The binder covers a patch of a bacterial UPF0033 domain-containing protein where helices meet loops. The helices present hydrophobic side chains bordered by charged ones, while the loops offer a tyrosine, a proline and exposed backbone. The binder is an antibody Fv with a heavy chain (HC) and a light chain (LC). All structures and binding effects described here come from prediction, not experiment.

Target sequence: MADVKVDKSIDARGSYCPGPLMELIKSIKGAEVGSVIEVLSSDLGSAKDIPEWVAKVGHELVYNEKASDGEYWRIAVKKVK

Starting design: VH: EVQLQQSGAELVKPGASVKLSCTASGFTIYSNPMHWVKQRPEQGLEWIGRIVLRGPSTKYDPKFQGKATITADTSSNSAYLQLSSLTSEDTAVYYCSRNKGASSLDYWGQGTLVTVSA VL: DIQMTQSPSSLSASLGGKVTITCKASQDLYSILAWYQHKPGKGPRLLIHYASDLEPGIPSRFSGSGSGRDYSFSISNLEPEDIATYYCLQIMDSPTFGGGTKLEIK

Predicted starting complex, target first:
């Protein structure tokens, strides 16, 4: 795992499209610039949609990893503006 | 290649029910939510509802609660739309579509015309 | 529910010209908005996702822009094949289409 400290981790594995992305958006909206927010998602689309949204709105993708202990992704985003 | 093949046109009487099918190829419907959309003659597109098989979960526009029932079958890789208590307002083309994720409905079926006629 | 107001409801334009269609949402969509082309007898065709990102195979004369609640879609160098009805769509909440814009070419 990277050296990056995660400031908040959202478990969205019980959620379905568009829930995981919506939870990330809510958290970014309330966070200070520089915060690193992780989302855990079992939704297949999240591993593509979240990085694309992050690039569209200009935040930083820190990591996007498929978990080794189950069928889900760990996606971390840094609020940069 | 992703394709959604819909069942053929239906001519039905008021008060009856009809069940439309949408068969997917190139992906499994377990992986992506499936949506149904209605278009009345000379009208815009209206979202009916969607099914998520991984949950499982269904969601409907309140306008279609009690009118529409969405089901799916992974063994046939098909989603279904059942419409009950048909009236002339149900005469429309019905589309199925695949949810690419939070951003869009990327592949659509060719549409199924349902005509409700006395 | 998120309401989508699409303008205009119809357009008439010349070949080679440019048209612009707008969608206004009742709340911030965070650029999560798609544009569709719909021709009679066919299913809708996805043109643009995330407000401005063209789908593979879509000509660059189609474009989208906007953020927040206000989004625009344009077609430049109009061709006869562009005769269609165009819709915006949001799926953040229960999906909502704009009312549609019927494009005619003179």
């Amino acid at each position: 795992m990277a050296d990056v400290k995660v400031d908040k981790s959202i478990d969205a594995r019980g959620s379905y499209c568009p829930g995981p992305l919506m939870e990330l958006i809510k958290s970014i909206k309330g966070a200070e610039v520089g915060s690193v927010i992780e989302v855990l998602s079992s939704d297949l689309g999240s591993a593509k949609d979240i990085p694309e949204w992050v690039a569209k709105v200009g935040h930083e993708l820190v990591y996007n990893e498929k978990a080794s202990d189950g069928e889900y992704w760990r996606i971390a985003v840094k609020k940069v503006k | 290649e992703v394709q959604l093949q819909q069942s053929g046109a239906e001519l039905v009487k008021p008060g009856a029910s009809v069940k439309l099918s949408c068969t997917a190829s190139g992906f499994t419907i377990y992986s992506n939510p499936m949506h149904w959309v209605k278009q009345r003659p000379e009208q815009g597109l209206e979202w009916i509802g969607r099914i998520v098989l991984r949950g499982p979960s269904t969601k409907y526009d309140p306008k279609f609660q009690g009118k529409a029932t969405i089901t799916a079958d992974t063994s046939s890789n098909s989603a279904y739309l059942q419409l009950s208590s048909l009236t002339s307002e149900d005469t429309a083309v019905y589309y199925c579509s695949r949810n690419k994720g939070a951003s869009s409905l990327d592949y659509w079926g060719q549409g199924t015309l349902v005509t409700v006629s006395a | 529910d998120i309401q989508m107001t699409q303008s205009p409801s119809s357009l008439s334009a010349s070949l080679g010209g440019k048209v612009t269609i707008t969608c206004k949402a009742s709340q911030d969509l965070y650029s999560i908005l798609a544009w569709y082309q719909h021709k009679p007898g066919k299913g809708p065709r996805l043109l643009i996702h995330y407000a401005s990102d063209l789908e593979p195979g879509i000509p660059s004369r189609f474009s989208g822009s906007g953020s927040g609640r206000d989004y625009s879609f344009s077609i430049s160098n109009l061709e006869p094949e562009d005769i269609a009805t165009y819709y915006c769509l949001q799926i953040m909440d229960s999906p909502t289409f704009g009312g549609g814009t019927k494009l005619e070419i003179k």

Numbering runs sequentially along each chain and follows no antibody scheme. Binder residues are marked HC or LC, and unmarked residues belong to the target. Each variant is built on, and compared with, the best design so far.

## LC positions 30 and 52

The first variant has arginine in place of LC Tyr30 and tyrosine in place of LC Ser52, and by the model it is far less likely to bind. In the starting design, LC Tyr30 of CDR-L1 lies against Ile25 and Trp53 and hydrogen-bonds to Lys29, while LC Ser52 of CDR-L2 hydrogen-bonds to Lys56. The variant cannot be placed reliably. Positive charge near Lys29 or added bulk near Lys56 could be responsible.

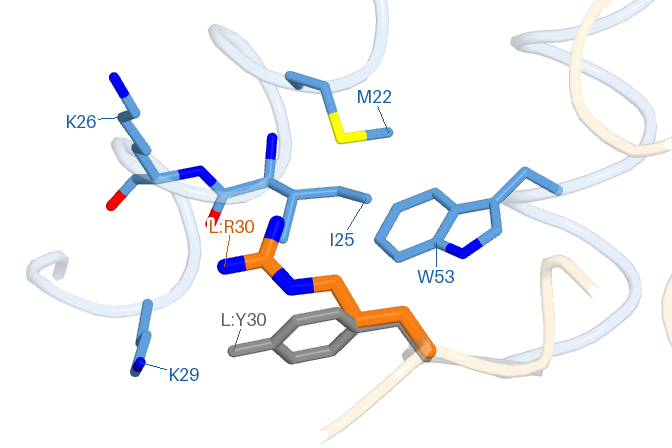
Arginine in place of LC Tyr30, overlaid on the earlier pose near Ile25, Lys29 and Trp53, with the old side chain gray, the new one orange and target residues blue. Each close-up shows one of several predicted models, with close polar atoms joined by dashes; some don't hold up in repeat predictions, and the text doesn't count them.

## HC positions 55 and 99

Alanine in place of HC Gly55, with aspartate in place of HC Asn99, lowers the modelled likelihood of binding. The alanine gives CDR-H2 a new contact with Tyr16, but CDR-H3 loses the asparagine's faint touch on Cys17, and LC Tyr50 no longer hydrogen-bonds to the Asp49 backbone. The loops may need glycine's flexibility or a neutral side chain.

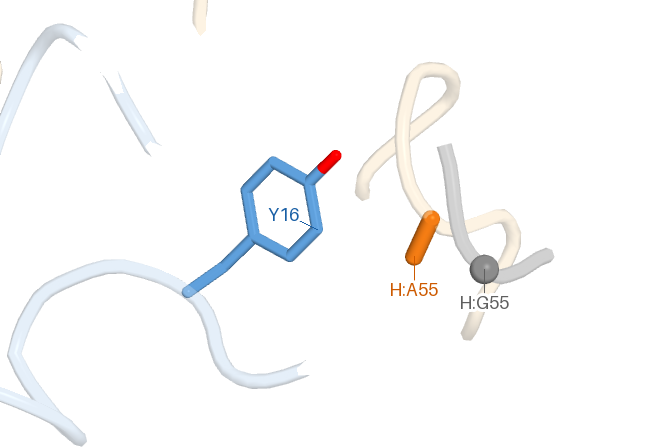
Alanine in place of HC Gly55, beside Tyr16.

## HC position 55, LC positions 30 and 91

With tyrosine in place of HC Gly55, leucine in place of LC Tyr30 and valine in place of LC Ile91, predicted binding becomes far less likely. No dependable pose emerges. Leucine cannot reproduce the tyrosine's hydrogen bond to Lys29, but a large ring replacing a glycine may matter too, as may shortening the CDR-L3 residue that brushes Pro18.

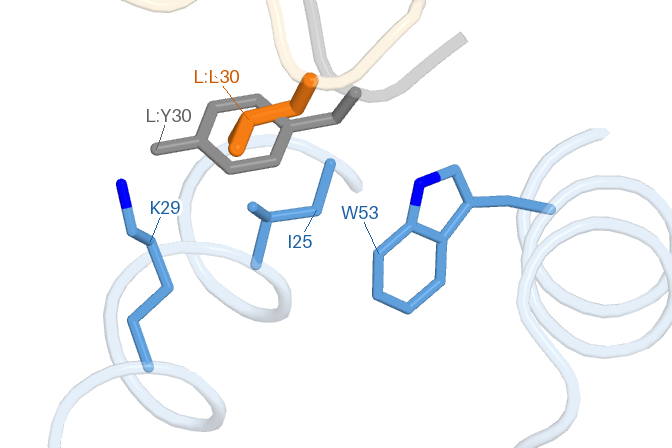
Leucine in place of LC Tyr30, with Ile25, Lys29 and Trp53.

## LC position 92

Isoleucine in place of LC Met92 makes binding more likely, by the model. Both side chains rest against Met22. LC Tyr30 now reaches Met22 too, and HC Pro33 meets Cys17, although LC Ser31 draws away from Lys56. The stiffer, branched isoleucine probably seats CDR-L3 better on this hydrophobic spot, and it is carried forward.

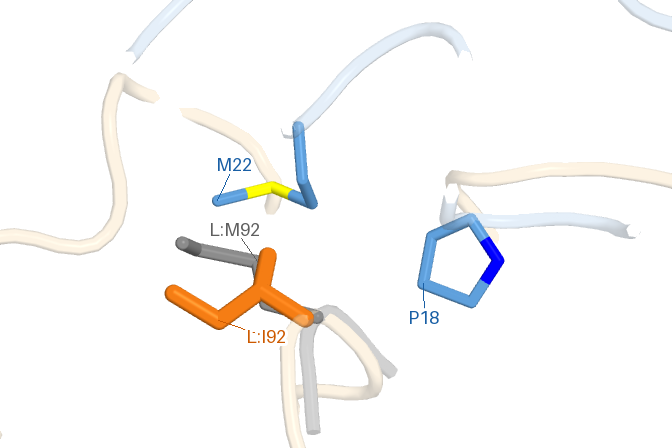
Isoleucine in place of LC Met92, near Pro18 and Met22.

## HC position 33 and LC position 94

A variant with glutamine in place of HC Pro33 and glycine in place of LC Ser94 is more likely to bind, the model predicts. In CDR-H1, proline's nonpolar contact with Cys17 gives way to a hydrogen bond from glutamine to that residue's backbone. The HC Ser103 backbone also bonds to Asp49, while HC Ala102 leaves Pro18. LC position 94 makes no lasting contact either way, so glutamine is the more obvious, though unproven, contributor. Both substitutions are kept.

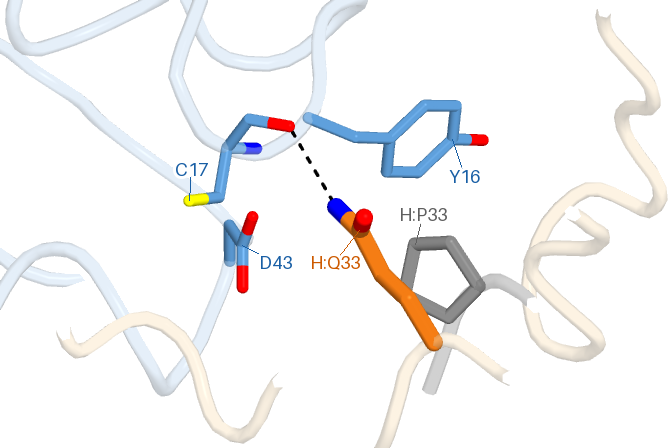
Glutamine in place of HC Pro33, with Tyr16, Cys17 and Asp43.

## HC positions 57 and 101

Phenylalanine in place of HC Ser57 and alanine in place of HC Gly101 together leave the design less likely to bind in the model. The phenylalanine contacts Tyr16, as serine already does. The glycine skims Cys17, Gly45 and Asp49, whereas alanine presses against Lys48, and HC Arg54 loses its hydrogen bond to the Ser42 backbone. Extra volume at either site may displace the HC loops.

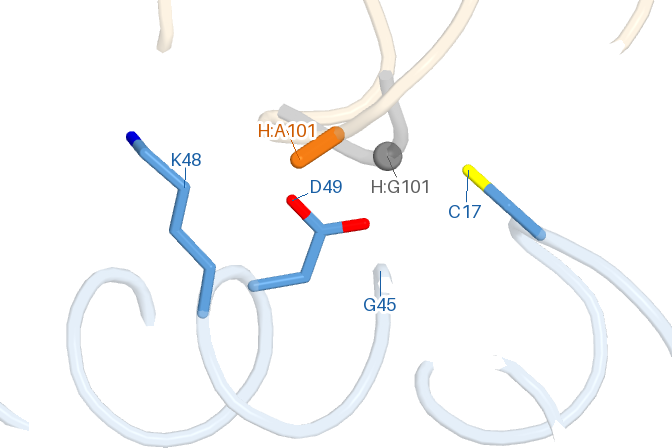
Alanine in place of HC Gly101, among Cys17, Gly45, Lys48 and Asp49.

## HC positions 52 and 104, LC position 55

This variant carries leucine in place of HC Val52, glycine in place of HC Ser104 and glutamine in place of LC Glu55. The model finds it less likely to bind. Only the leucine holds a target contact, keeping valine's partner Tyr16. HC Ser57 slips off that ring, LC Tyr50 leaves Trp53, and Asp49 exchanges its bond to HC Ser103 for contact with HC Ala102. The longer leucine may crowd the site, but its effect is not isolated.

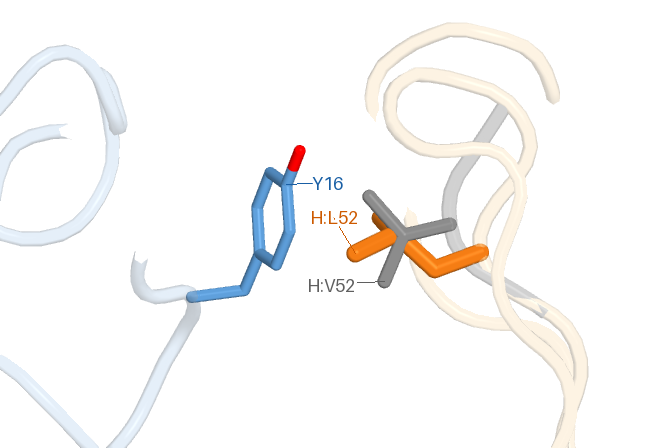
Leucine in place of HC Val52, beside Tyr16.

## HC position 103, LC positions 30 and 91

Arginine in place of HC Ser103, threonine in place of LC Tyr30 and leucine in place of LC Ile91 make modelled binding far less likely. The arginine sits near the similarly charged Lys48, and the backbone bond to Asp49 disappears. Threonine engages Trp53 but gives up the tyrosine's contacts with Met22, Ile25 and Lys29, while leucine only grazes Pro18, like isoleucine. HC Arg54 and LC Tyr50 also lose hydrogen bonds to the target backbone. A new salt bridge from LC Asp28 to Lys29 apparently cannot compensate.

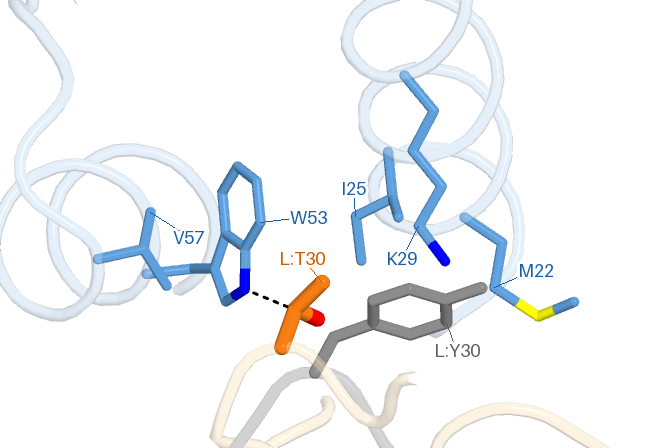
Threonine in place of LC Tyr30, with Met22, Ile25, Lys29 and Trp53.

## LC position 53

Threonine in place of LC Asp53 leaves the design about as likely to bind, by the model. The salt bridge to Lys56 goes, as does the HC Ser103 bond to Asp49. Threonine lightly touches Glu52, and the framework residue LC His49 settles against that glutamate. The salt bridge thus seems dispensable, perhaps because it lies near another negative charge. The substitution is not adopted here.

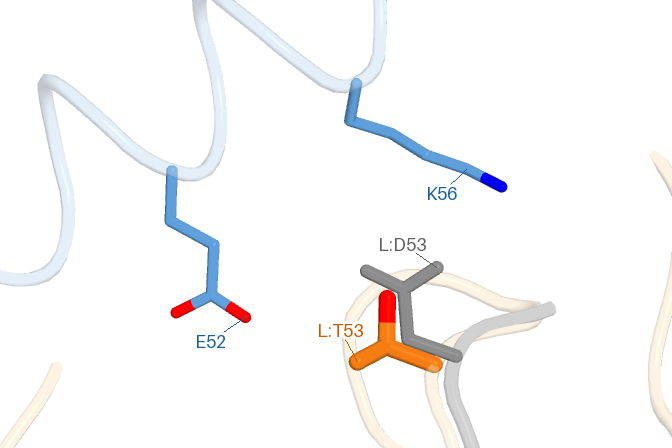
Threonine in place of LC Asp53, near Glu52 and Lys56.

## HC position 33 and LC position 92

Given tryptophan in place of HC Gln33 and asparagine in place of LC Ile92, the model judges binding far less likely. Tryptophan leans on Pro18 but forfeits the hydrogen bond to the Cys17 backbone. The polar asparagine scarcely reaches Met22, and LC Tyr30 shifts from Met22 toward Trp53. Either mismatch could explain the decline.

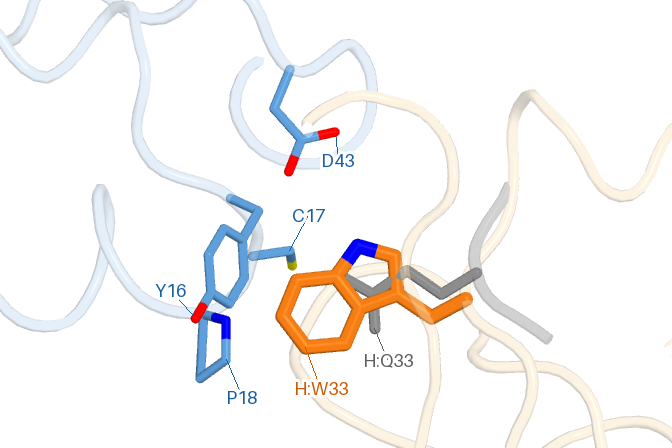
Tryptophan in place of HC Gln33, with Tyr16, Cys17, Pro18 and Asp43.

## LC position 32

With proline in place of LC Ile32, the design is far less likely to bind, according to the model. Isoleucine nestles against Leu21 and Trp53, whereas the proline variant has no trustworthy pose. Proline has less reach and constrains the backbone, so it may both vacate this hydrophobic site and distort CDR-L1.

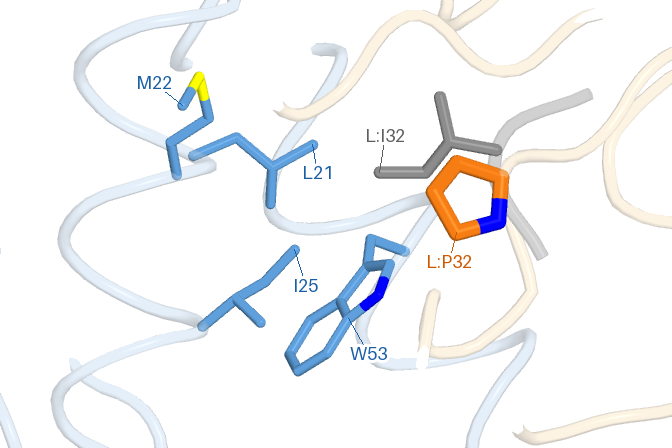
Proline in place of LC Ile32, with Leu21, Met22, Ile25 and Trp53.

## LC position 92 again

Methionine in place of LC Ile92 reduces the predicted likelihood of binding. It still contacts Met22, but LC Tyr30 loses both Met22 and its hydrogen bond to Lys29, despite gaining Trp53. This reversal of the earlier substitution supports the idea that isoleucine helps position the tyrosine.

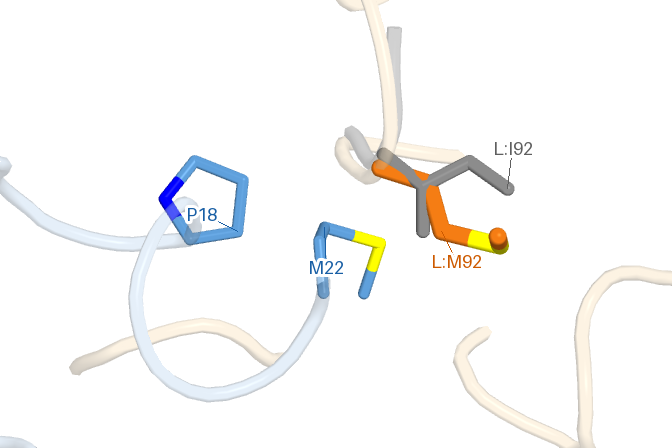
Methionine in place of LC Ile92, near Pro18 and Met22.

## HC position 104, LC positions 31 and 53

Combining glycine in place of HC Ser104, valine in place of LC Ser31 and threonine in place of LC Asp53 gives a variant more likely to bind, by the model. Serine only brushes Lys56, while valine also skims Trp53 and Val57. Threonine replaces the salt bridge to Lys56 with a hydrogen bond, and LC His49 meets Glu52. The glycine stays off the target, and Asp49 again trades its HC Ser103 bond for contact with HC Ala102. Since threonine alone is neutral, the gain presumably requires valine, glycine or the combination. All three are carried forward.

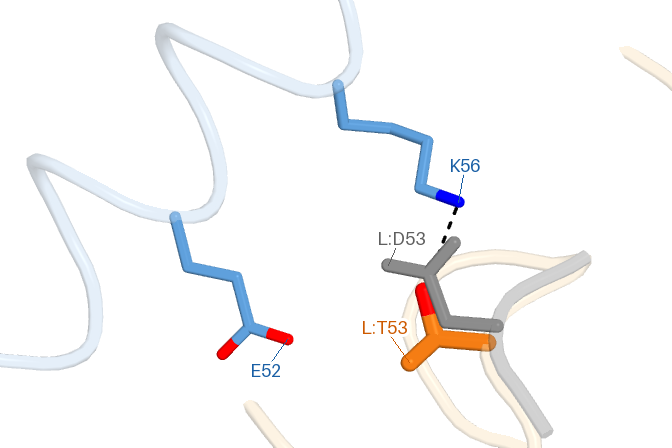
Threonine in place of LC Asp53, with Glu52 and Lys56.

## HC position 100 and LC position 53

Leucine in place of HC Lys100, with asparagine in place of LC Thr53, leaves the modelled likelihood of binding essentially unchanged. Lysine grazes Gly45, and leucine adds only a faint touch on Asp43. Asparagine hydrogen-bonds to Glu52 as well as Lys56, suggesting that several small polar residues suit this site. Neither substitution is kept.

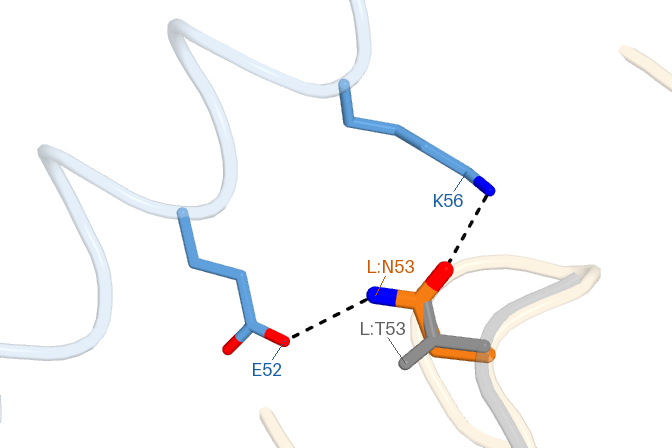
Asparagine in place of LC Thr53, near Glu52 and Lys56.

## LC position 32 again

The variant with methionine in place of LC Ile32 is less likely to bind, by the model. Methionine keeps Leu21 but exchanges Trp53 for Met22. Hydrophobicity alone seems insufficient, and isoleucine's shape probably lets it span Leu21 and Trp53.

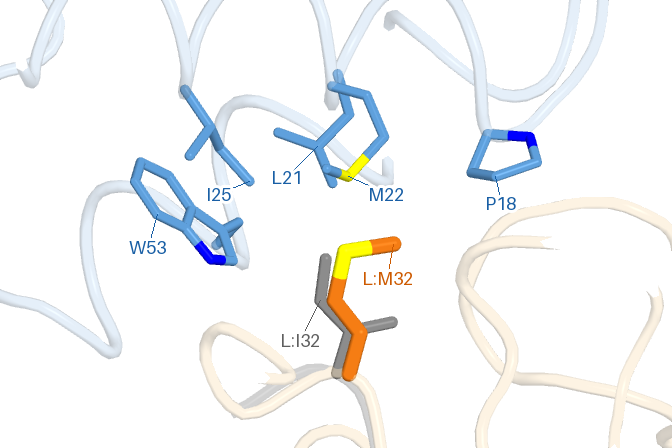
Methionine in place of LC Ile32, among Leu21, Met22, Ile25 and Trp53.

## HC position 103

Arginine in place of HC Ser103, alone this time, makes predicted binding neither clearly more nor less likely, and is not kept. The serine now only brushes Asp49, and the arginine's closeness to Lys48 appears tolerable. The earlier large drop with this arginine therefore more plausibly involves LC position 30 or 91, although the surrounding design differs.

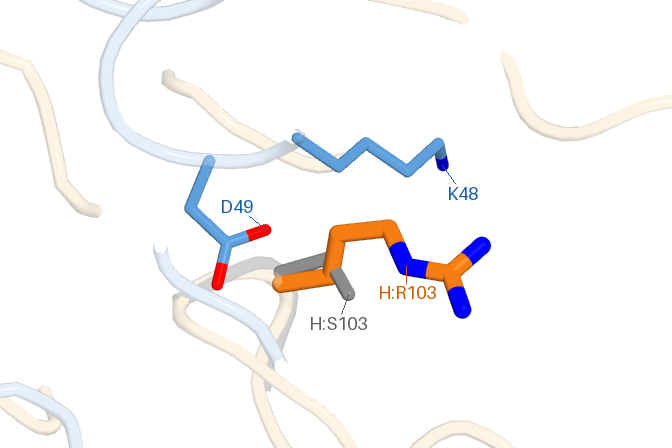
Arginine in place of HC Ser103, near Lys48 and Asp49.

## HC position 102 and LC position 32

With proline in place of both HC Ala102 and LC Ile32, the model finds binding far less likely. The complex cannot be modelled with confidence. The alanine rests against Asp49 and hydrogen-bonds to it through the backbone, where proline lacks an amide hydrogen. However, LC Pro32 is very damaging alone, so the cost of HC Pro102 remains unknown.

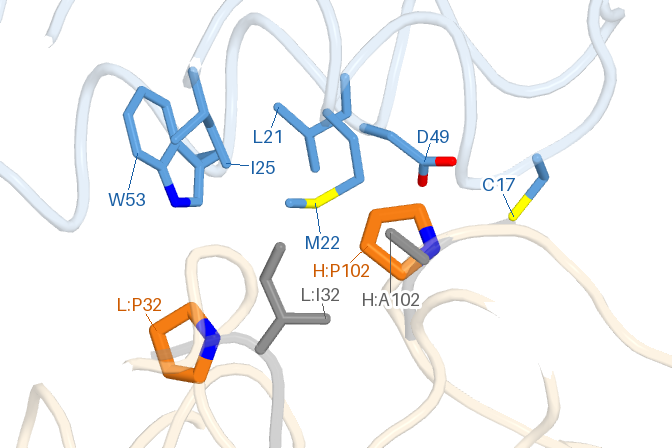
Prolines in place of HC Ala102 and LC Ile32, overlaid on the earlier pose near Leu21, Asp49 and Trp53.

## The resulting design

The best design overall carries HC Gln33 and HC Gly104 with LC Val31, LC Thr53, LC Ile92 and LC Gly94. By the model, it is far more likely to bind than the starting design, and its interface is predicted with confidence.

Final design: VH: EVQLQQSGAELVKPGASVKLSCTASGFTIYSNQMHWVKQRPEQGLEWIGRIVLRGPSTKYDPKFQGKATITADTSSNSAYLQLSSLTSEDTAVYYCSRNKGASGLDYWGQGTLVTVSA VL: DIQMTQSPSSLSASLGGKVTITCKASQDLYVILAWYQHKPGKGPRLLIHYASTLEPGIPSRFSGSGSGRDYSFSISNLEPEDIATYYCLQIIDGPTFGGGTKLEIK

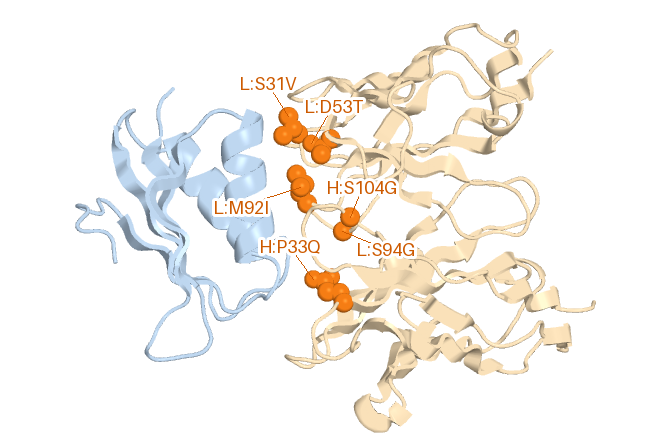
The final complex, with the target pale blue, the binder pale orange and side chains that differ from the start as orange spheres.

## What the target wants

On the hydrophobic helical face, the predictions favor branched side chains: LC Ile32 against Leu21 and Trp53, and LC Ile92 against Met22. Single substitutions give these the firmest support. They also favor LC Tyr30, which covers Met22 and Ile25 while hydrogen-bonding to Lys29, although it is never replaced alone.

At the charged rim, LC His49, LC Tyr50, LC Ser52 and LC Thr53 supply hydrogen bonds across Asp49, Glu52 and Lys56, and no salt bridge appears necessary. Along the target's loops, the favored arrangement has HC Gln33 and HC Arg54 bonding to the backbone of Cys17 and Ser42 respectively, with compact HC Val52 and HC Ser57 against Tyr16. Nearby, the small HC Ala102 holds Asp49.

The predictions argue against proline at LC position 32 and methionine at LC positions 32 and 92. More tentatively, they discourage removing LC Tyr30, putting a polar residue against Met22, or adding bulk at HC positions 33, 52, 55, 57 and 101.